# A nanobody on the β-sheet face of a UPF0235 protein

The surface this nanobody covers is a stretch of β-strands and adjoining loops, where exposed leucines lie among long, positively charged arginines. It belongs to the UPF0235 protein ENS62_16335 from Verrucomicrobiota. Every structure and every change in binding described here comes from computation, not experiment.

Target sequence: MAPNAKLNREAGELPAYLRVCPGGVSLAVKVQPRASRNEIGEAAGGELKIKVTAPPVECAANEGLREFLAEILECPKSAVTLLRGETSRHKLVLVRGLSASAVAGKLARRT

Starting nanobody: QVQLQESGGGLVQTGGSLRLSCKASGRIEHIPLMAWSRQAPGKQREFVASITGTGGSTYYSGSVKGRFTVSRDNAKETVYLQMNDLKPEDSAVYYCAALDVAKPTSPGDKNDYWGRGTQVTVSS

Predicted starting complex, target first:
Amino acid sequence: MAPNAKLNREAGELPAYLRVCPGGVSLAVKVQPRASRNEIGEAAGGELKIKVTAPPVECAANEGLREFLAEILECPKSAVTLLRGETSRHKLVLVRGLSASAVAGKLARRT
Amino acid sequence: QVQLQESGGGLVQTGGSLRLSCKASGRIEHIPLMAWSRQAPGKQREFVASITGTGGSTYYSGSVKGRFTVSRDNAKETVYLQMNDLKPEDSAVYYCAALDVAKPTSPGDKNDYWGRGTQVTVSS
């Protein structure tokens, strides 16, 4: 059995926190503000934990999240839209202009 | 729990206009993304346009940008697609879709709701 053949075949299955949607990919996140650095945490309960350095003020945390995701995904910040959870640490984010596999790959490189 | 019904399709001449409607029979206030897609015979379904629930941000495929406009009337639970300068290659069944994420991350809760479609035929 070739190395990584099973993993390559399963690369088409998305993590629970990613979902293909019309025109883009949705990403379910649980945000932790005031972290020492921006980082992708572990997935749990169908959400990806994302730590941001921004203070726990809702506007700053939301912008910190959008900036960090745009950096990781190598896309404009305007391609990263908060769909739900403006005042909640549980957020739903839309990413436009990238395939689901591209998003998954870029997120995996930062974990 | 969202049922979608498209209407407004029909036969139109090249260069003409149509306005499609997508009426939701359920509450759509919790639906963060509504979209239009289309499928021509023998082709894969393709994205046309989308609009977010809050803020009303819109996005279009390159093939329709500048000719089509998506909009939303929350009071009527309806999403529209205004199609101008229609071309024969726009002929397709147009589907309305809703991305319903009551729990954004539950496995098996891929709640992409689709309507039954409305036929648009553009004659040359």
């Amino acid at each position: 059995m070739a190395p990584n053949a099973k993993l390559n075949r399963e690369a088409g299955e998305l993590p629970a926190y990613l979902r293909v949607c019309p025109g883009g990919v949705s990403l379910a996140v649980k945000v932790q503000p005031r972290a020492s650095r921006n980082e992708i945490g572990e997935a749990a309960g169908g959400e990806l934990k994302i730590k941001v350095t921004a203070p726990p003020v809702e506007c700053a945390a939301n912008e910190g999240l959008r900036e960090f995701l745009a950096e990781i995904l190598e896309c404009p910040k305007s391609a990263v839209t908060l769909l739900r959870g403006e005042t909640s640490r549980h957020k739903l984010v839309l990413v436009r202009g990238l395939s689901a596999s591209a998003v998954a790959g870029k997120l995996a490189r930062r974990t | 729990q969202v049922q979608l019904q498209e209407s407004g399709g029909g036969l139109v001449q090249t260069g003409g206009s149509l306005r499609l409607s997508c009426k939701a029979s359920g509450r759509i206030e919790h639906i963060p993304l509504m979209a239009w897609s289309r499928q021509a015979p023998g082709k894969q379904r393709e994205f046309v346009a989308s609009i977010t629930g809050t803020g009303g941000s819109t996005y279009y495929s390159g093939s329709v940008k500048g000719r089509f406009t998506v909009s939303r009337d929350n009071a009527k639970e309806t999403v529209y697609l205004q199609m101008n300068d229609l071309k024969p290659e726009d002929s397709a069944v147009y589907y309305c879709a809703a991305l319903d994420v009551a729990k954004p991350t539950s496995p098996g809760d891929k709640n992409d709701y689709w309507g039954r479609g409305t036929q648009v035929t553009v004659s040359s």

Numbering runs sequentially along each chain and follows no antibody scheme. At the start, all three binding loops meet the target. In CDR1, H30 forms a backbone hydrogen bond with target R84, P32 rests against target L83 and L92, and L33 meets target L94. In CDR2, T52 touches target L83 and Y59 lies against target R96. CDR3 reaches target R19, C21, G46, E47 and L92, while the binder's A35 and framework F47 cover target P22.

## CDR3 and the surface around target R19 and L92

The first mutant changes T to V at position 105 in CDR3, where threonine touches target G46 and E47. Predicted binding is essentially unchanged, and the starting design stays. Valine makes no lasting contact with the target, which suggests that the threonine's contacts contribute little.

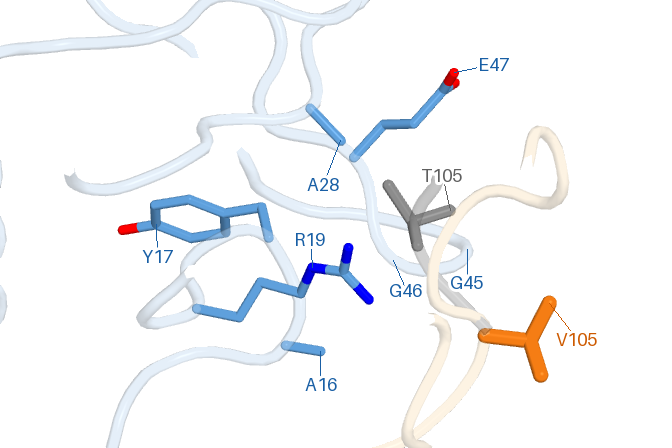
T to V at binder position 105 near target R19, G46 and E47, with the old side chain gray, the new one orange and target residues blue. Dashes in these pictures mark polar contacts in a single prediction; the discussion ignores those that don't recur across predictions.

Next comes V to I at position 101, a CDR3 site that leans on target L92. The prediction puts the two designs about level, so valine stays. Isoleucine keeps the contact and adds a backbone hydrogen bond to target R84, a reminder that an extra bond in a model need not bring a net gain.

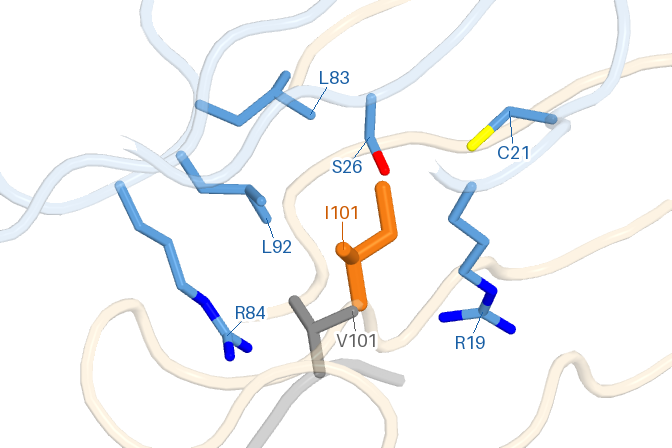
V to I at binder position 101, with target R84 and L92.

The same valine beside target L92 is the subject of another change, V to L at position 101. The modelled interface improves, and this becomes the best design so far. Leucine touches target R19 as well as L92, and the neighboring binder residue D100 gains a salt bridge to target R84. Leucine branches farther from the backbone than valine or isoleucine, so shape probably matters more here than added hydrophobic bulk.

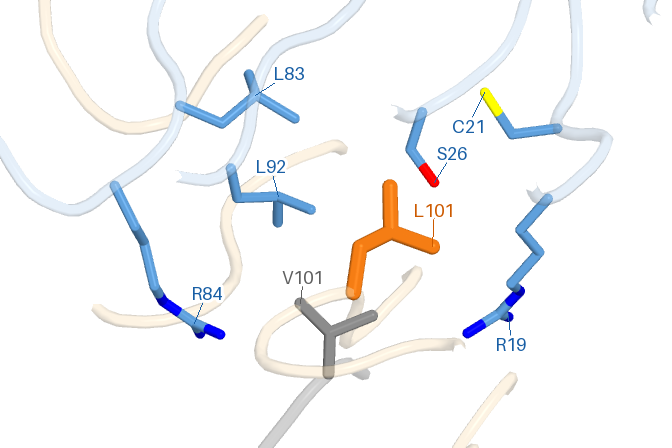
V to L at binder position 101, with target R19, R84 and L92.

## Across the sheet: target L83, R19 and R96

With L101 in place, a mutant changes T to V at position 52 in CDR2, where threonine sits against target L83. Predicted binding is weaker, and the change is dropped. Valine still meets that leucine, but the binder shifts and its Y59 gains a hydrogen bond to target T81. Since threonine and valine are nearly the same size, the lost hydroxyl may be what matters, perhaps as a support for the loop.

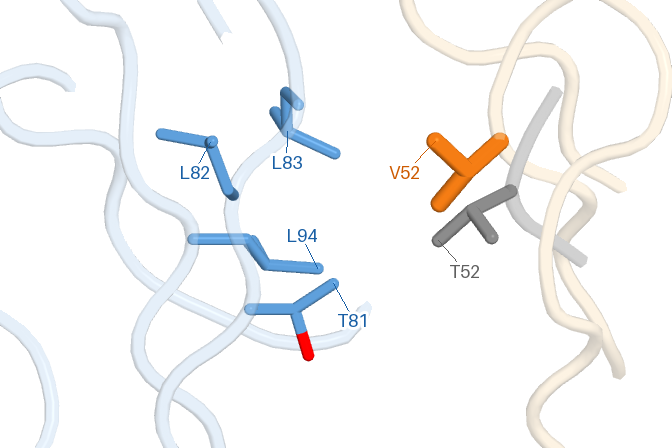
T to V at binder position 52, with target T81, L83 and L94.

In CDR3, D to W at position 112 replaces an aspartate that forms a salt bridge with target R19. This is predicted to destabilize the complex, so aspartate remains. Tryptophan settles against target C21 and P22, the binder moves, and contacts such as that of binder L101 with target R19 disappear. The new nonpolar contact apparently cannot repay the lost charge pairing and the displacement.

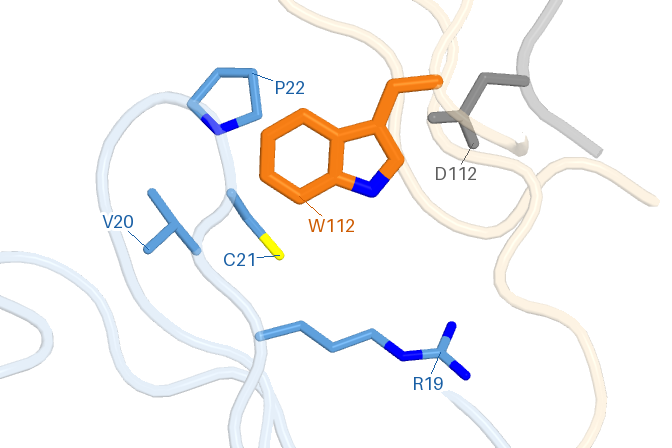
D to W at binder position 112, with target R19, C21 and P22.

Back in CDR2, T to W at position 54 alters a residue with no consistent target contact. The mutant comes out behind in the prediction and is set aside. Tryptophan finds no steady partner either, so the contacts leave the loss unexplained.

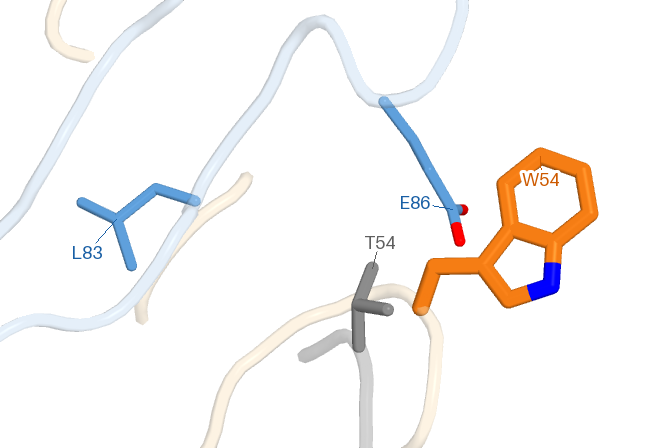
T to W at binder position 54, with target L83 and E86.

The change Y to S at position 59 replaces a CDR2 ring that lies against target R96. It is expected to reduce affinity, and tyrosine is retained. Serine still touches the arginine, but probably offers much less surface to its long side chain and flat charged tip than an aromatic ring does.

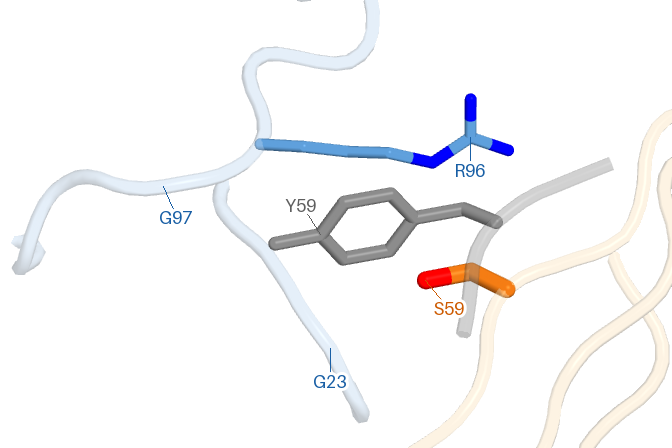
Y to S at binder position 59, with target G23, R96 and G97.

In CDR1, P to L at position 32 alters a proline that now touches target L83 and R84. Predicted binding is stronger, making this the best design so far. Leucine rests on target L83, and the binder resettles so that its Y59 reaches target G97. Binder H30 and D100 lose their polar links to target R84, and binder L101 leaves target R19. Relief from proline's backbone constraint may allow a better overall fit, though the contacts alone do not explain the gain.

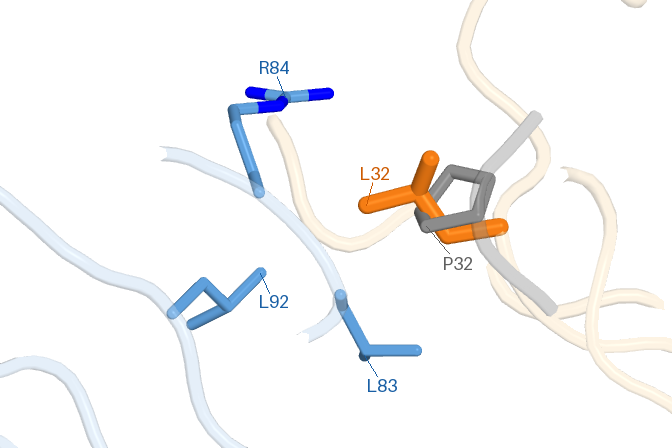
P to L at binder position 32, with target L83, R84 and L92.

On the design carrying L32 and L101, S to I at position 57 replaces a CDR2 serine that hydrogen-bonds to target R96, through both backbone and side chain. The modelled interface deteriorates sharply, and serine stays. Isoleucine only grazes the arginine, and binder S50 loses its own hydrogen bond to it. A branched nonpolar group seems to disrupt a small polar network, and a new contact between binder W114 and target P22 does not compensate.

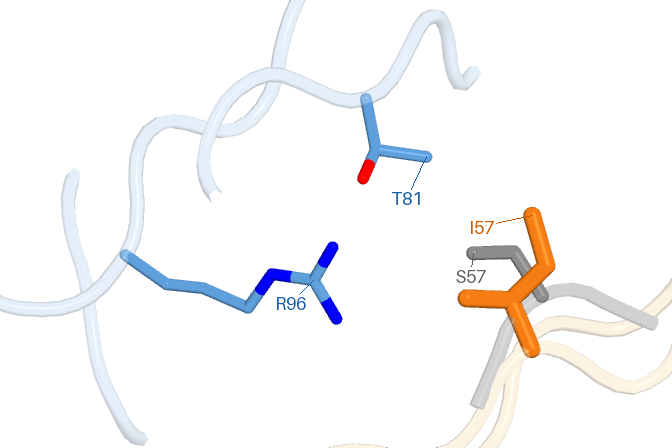
S to I at binder position 57, with target T81 and R96.

## The target strands bearing C21 and L83

The next change is L to V at position 99, where the CDR3 leucine meets target C21. Expected affinity hardly moves, and leucine is kept. Valine touches both target C21 and P22, suggesting that either aliphatic side chain can serve here.

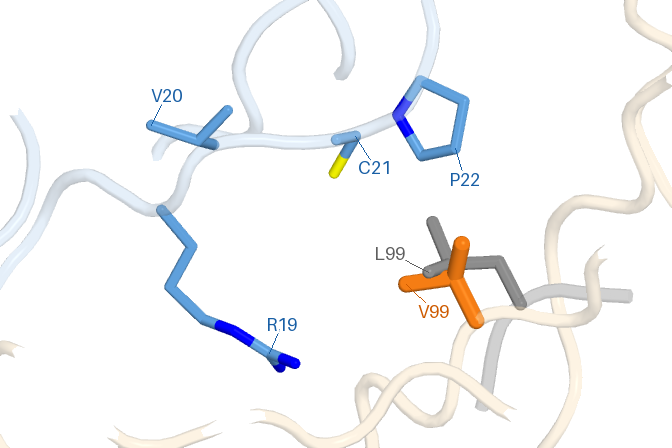
L to V at binder position 99, with target C21 and P22.

A double mutant combines T to L at position 54 with K to Y at position 110, in CDR2 and CDR3 respectively. Neither old residue has a steady target partner. The pair is expected to enhance affinity, and both changes enter the best design so far.

Binder L54 now lies against target L82, L83 and E86. Binder Y110 covers target R19, S26 and L92, with a backbone hydrogen bond to the arginine and a hydrogen bond to the serine. The binder also shifts, bringing its H30, L32 and P107 against target R84 while its L32 leaves target L83. Engaging both previously idle sites plausibly explains the gain, but neither change can be credited separately.

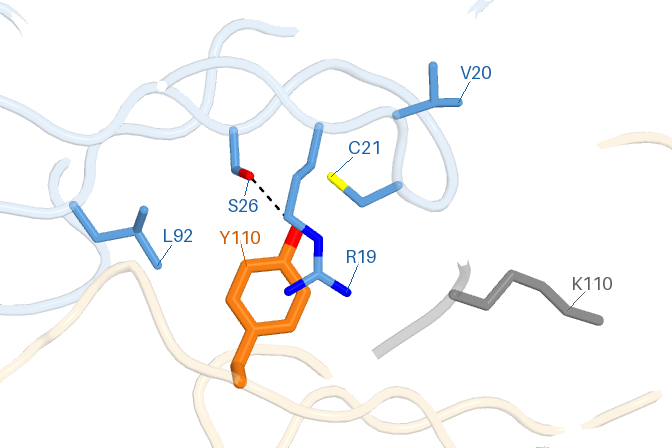
K to Y at binder position 110 near target R19, S26 and L92, with the old binder laid onto the new pose.

In this new setting, T to V at position 52 is tried again, with threonine still against target L83. The mutant comes out behind in the prediction and is not kept. Valine touches target T81 and L83, but binder L54 loses target L83 and binder H30 loses target R84. The same outcome in two backgrounds strengthens the inference that the hydroxyl is useful.

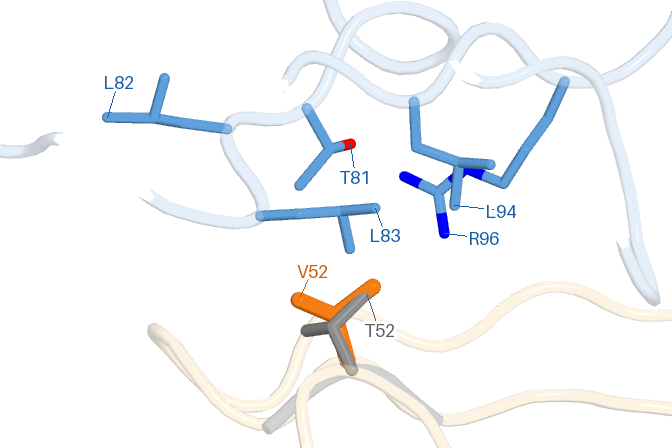
T to V at binder position 52, with target T81, L83 and R96.

Another mutant pairs T to V at position 52 with D to V at position 112. The threonine meets target L83, while the aspartate now only brushes target R19. Predicted binding weakens, and neither change is adopted. Binder V52 keeps target L83 and binder V112 reaches target P22, which loses contact with binder A35 and F47. The change at 52 is unfavorable alone, so the effect of valine at 112 remains uncertain.

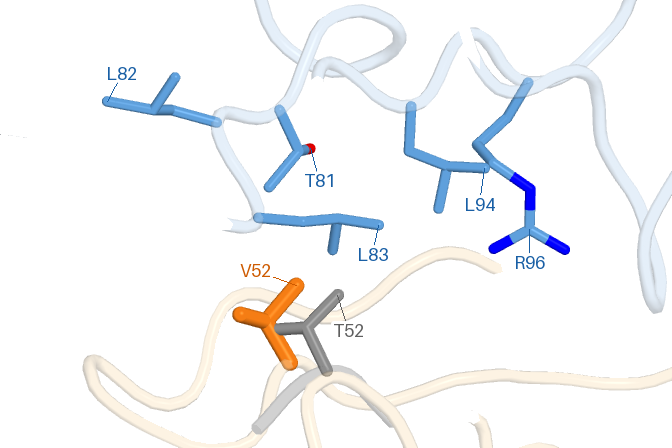
T to V at binder position 52 in the double mutant, with target T81, L83 and L94.

## The binder loops around target R84, E86 and L94

Within CDR3, D to S at position 100 alters an aspartate that at this stage has no persistent target contact. Predicted binding is far weaker, so aspartate stays. Serine makes no contact either, yet binder H30 and L32 lose target R84, and binder Y59 gains target S78 and A79. Direct contacts cannot account for this result; the aspartate may help hold CDR3 in shape.

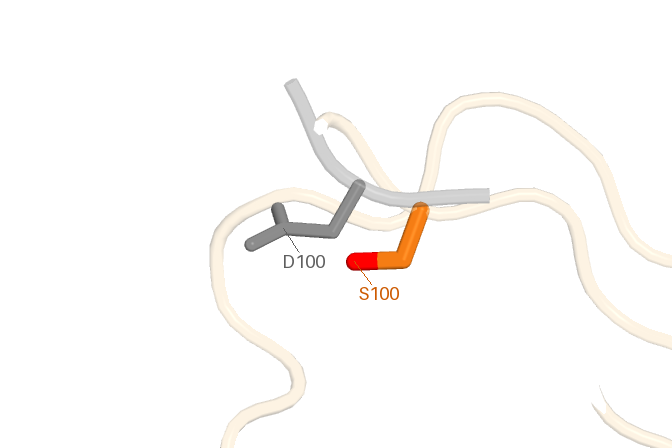
D to S at binder position 100, with no target residue close enough to draw.

Two CDR2 changes come together in S to F at position 50 and L to Y at position 54. The serine lightly touches target R96, and the leucine meets target L82, L83 and E86. The modelled interface deteriorates, and both changes are dropped. Phenylalanine reaches target T81 and L94, but tyrosine retains only target E86, and binder A35 and F47 leave target P22. Lost leucine packing, crowding by the phenylalanine, or both could be responsible.

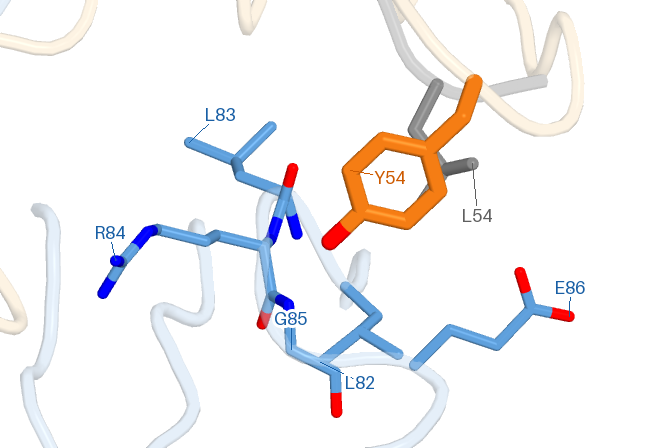
L to Y at binder position 54, with target L82, L83 and E86.

The change K to P at position 103 replaces a CDR3 lysine with no regular target partner. The prediction is about the same, and lysine remains. Proline also stays clear of the target, while binder H30 and P107 lose some contacts, including those with target R84. The loop appears to tolerate a constrained backbone here without benefiting from it.

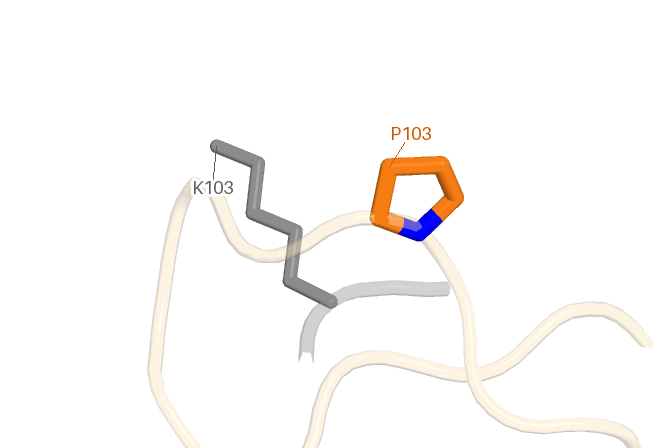
K to P at binder position 103, with no target residue close enough to draw.

Next, L to Y at position 54 is combined with Y to T at position 110. The leucine rests on target L82, L83 and E86, and the tyrosine on target R19, S26 and L92. The pair is predicted to destabilize the complex greatly and is discarded. Binder Y54 keeps only target E86, binder T110 scarcely reaches target R19, and the shifted binder loses contacts with target R84. Both patches probably suffer, although their shares cannot be separated.

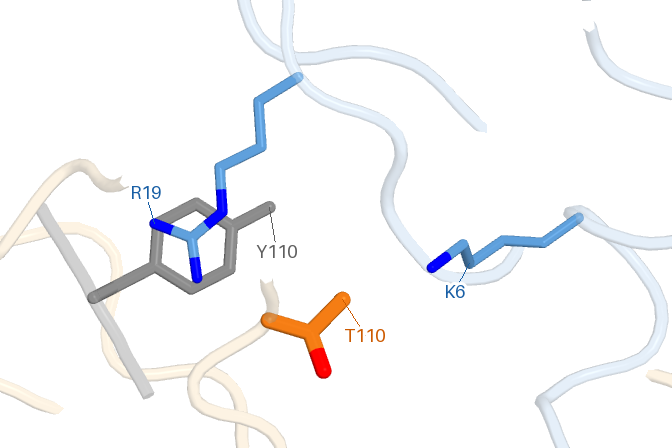
Y to T at binder position 110 near target K6 and R19, with the old binder laid onto the new pose.

In CDR3 again, A to P at position 102 replaces an alanine with no stable target contact. This mutant comes out far behind in the prediction, and alanine is kept. Proline makes no contact itself, but binder H30 and L32 lose target R84 and binder F47 loses target P22. Its ring may force a backbone shape that suits position 102 poorly, even though position 103 accepts it.

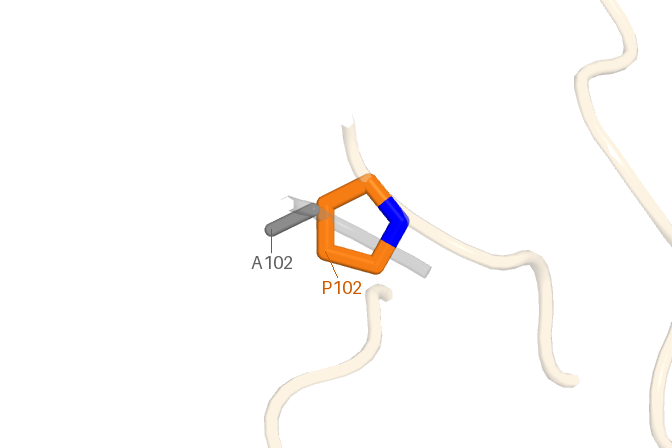
A to P at binder position 102, with no target residue close enough to draw.

In CDR1, L to D at position 33 replaces a leucine in light contact with target P22, L94 and R96. The change is expected to reduce affinity severely, and leucine stays. The mutant cannot be placed reliably on the target, so its contacts are unknown. A likely cause is the cost of stripping water from a charged group beside nonpolar residues.

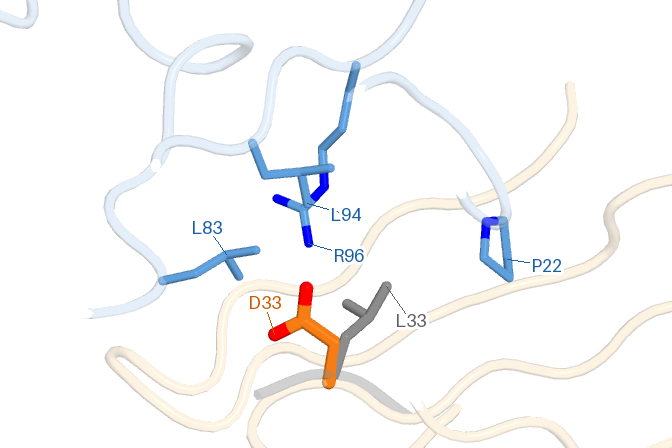
L to D at binder position 33 near target P22, L94 and R96, with the mutant laid onto the earlier design's pose.

## The whole interface

The best design overall carries P to L at position 32, T to L at position 54, V to L at position 101 and K to Y at position 110. Its predicted binding is far stronger than that of the starting nanobody, and its interface is modelled with confidence.

Final nanobody: QVQLQESGGGLVQTGGSLRLSCKASGRIEHILLMAWSRQAPGKQREFVASITGLGGSTYYSGSVKGRFTVSRDNAKETVYLQMNDLKPEDSAVYYCAALDLAKPTSPGDYNDYWGRGTQVTVSS

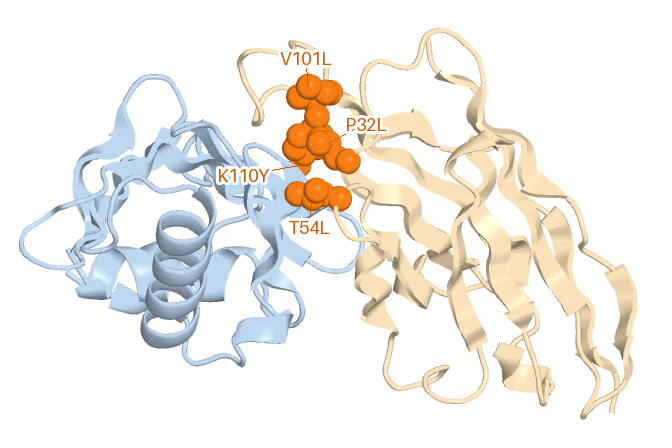
The final complex, with the target pale blue, the binder pale orange and the side chains that differ from the start as orange spheres.

On this target, the predictions favor leucine along the strand bearing target L83 and R84. In the final model, binder L32 and L101 both lie against target R84, and binder L54 spans target L82, L83 and E86. They also favor tyrosine at binder position 110, combining packing and hydrogen bonds around target R19, S26 and L92, although its benefit is seen only together with L54.

Around target R96, the predictions prefer a small hydrogen-bonding serine at binder position 57 and an aromatic ring at 59. Beside target L83, they prefer threonine to valine at binder position 52. Binder A35, F47 and W114 cover target P22, and either leucine or valine at binder position 99 serves against target C21.

In the binder, the predictions argue against tryptophan at 54 or 112, a negative charge at 33, proline at 102 and serine in place of D100. Tyrosine at 54 also fares poorly, though it is tested only in pairs. Positions 33, 100 and 102 deserve particular care: they touch the target little or not at all, yet changing them can greatly weaken predicted binding.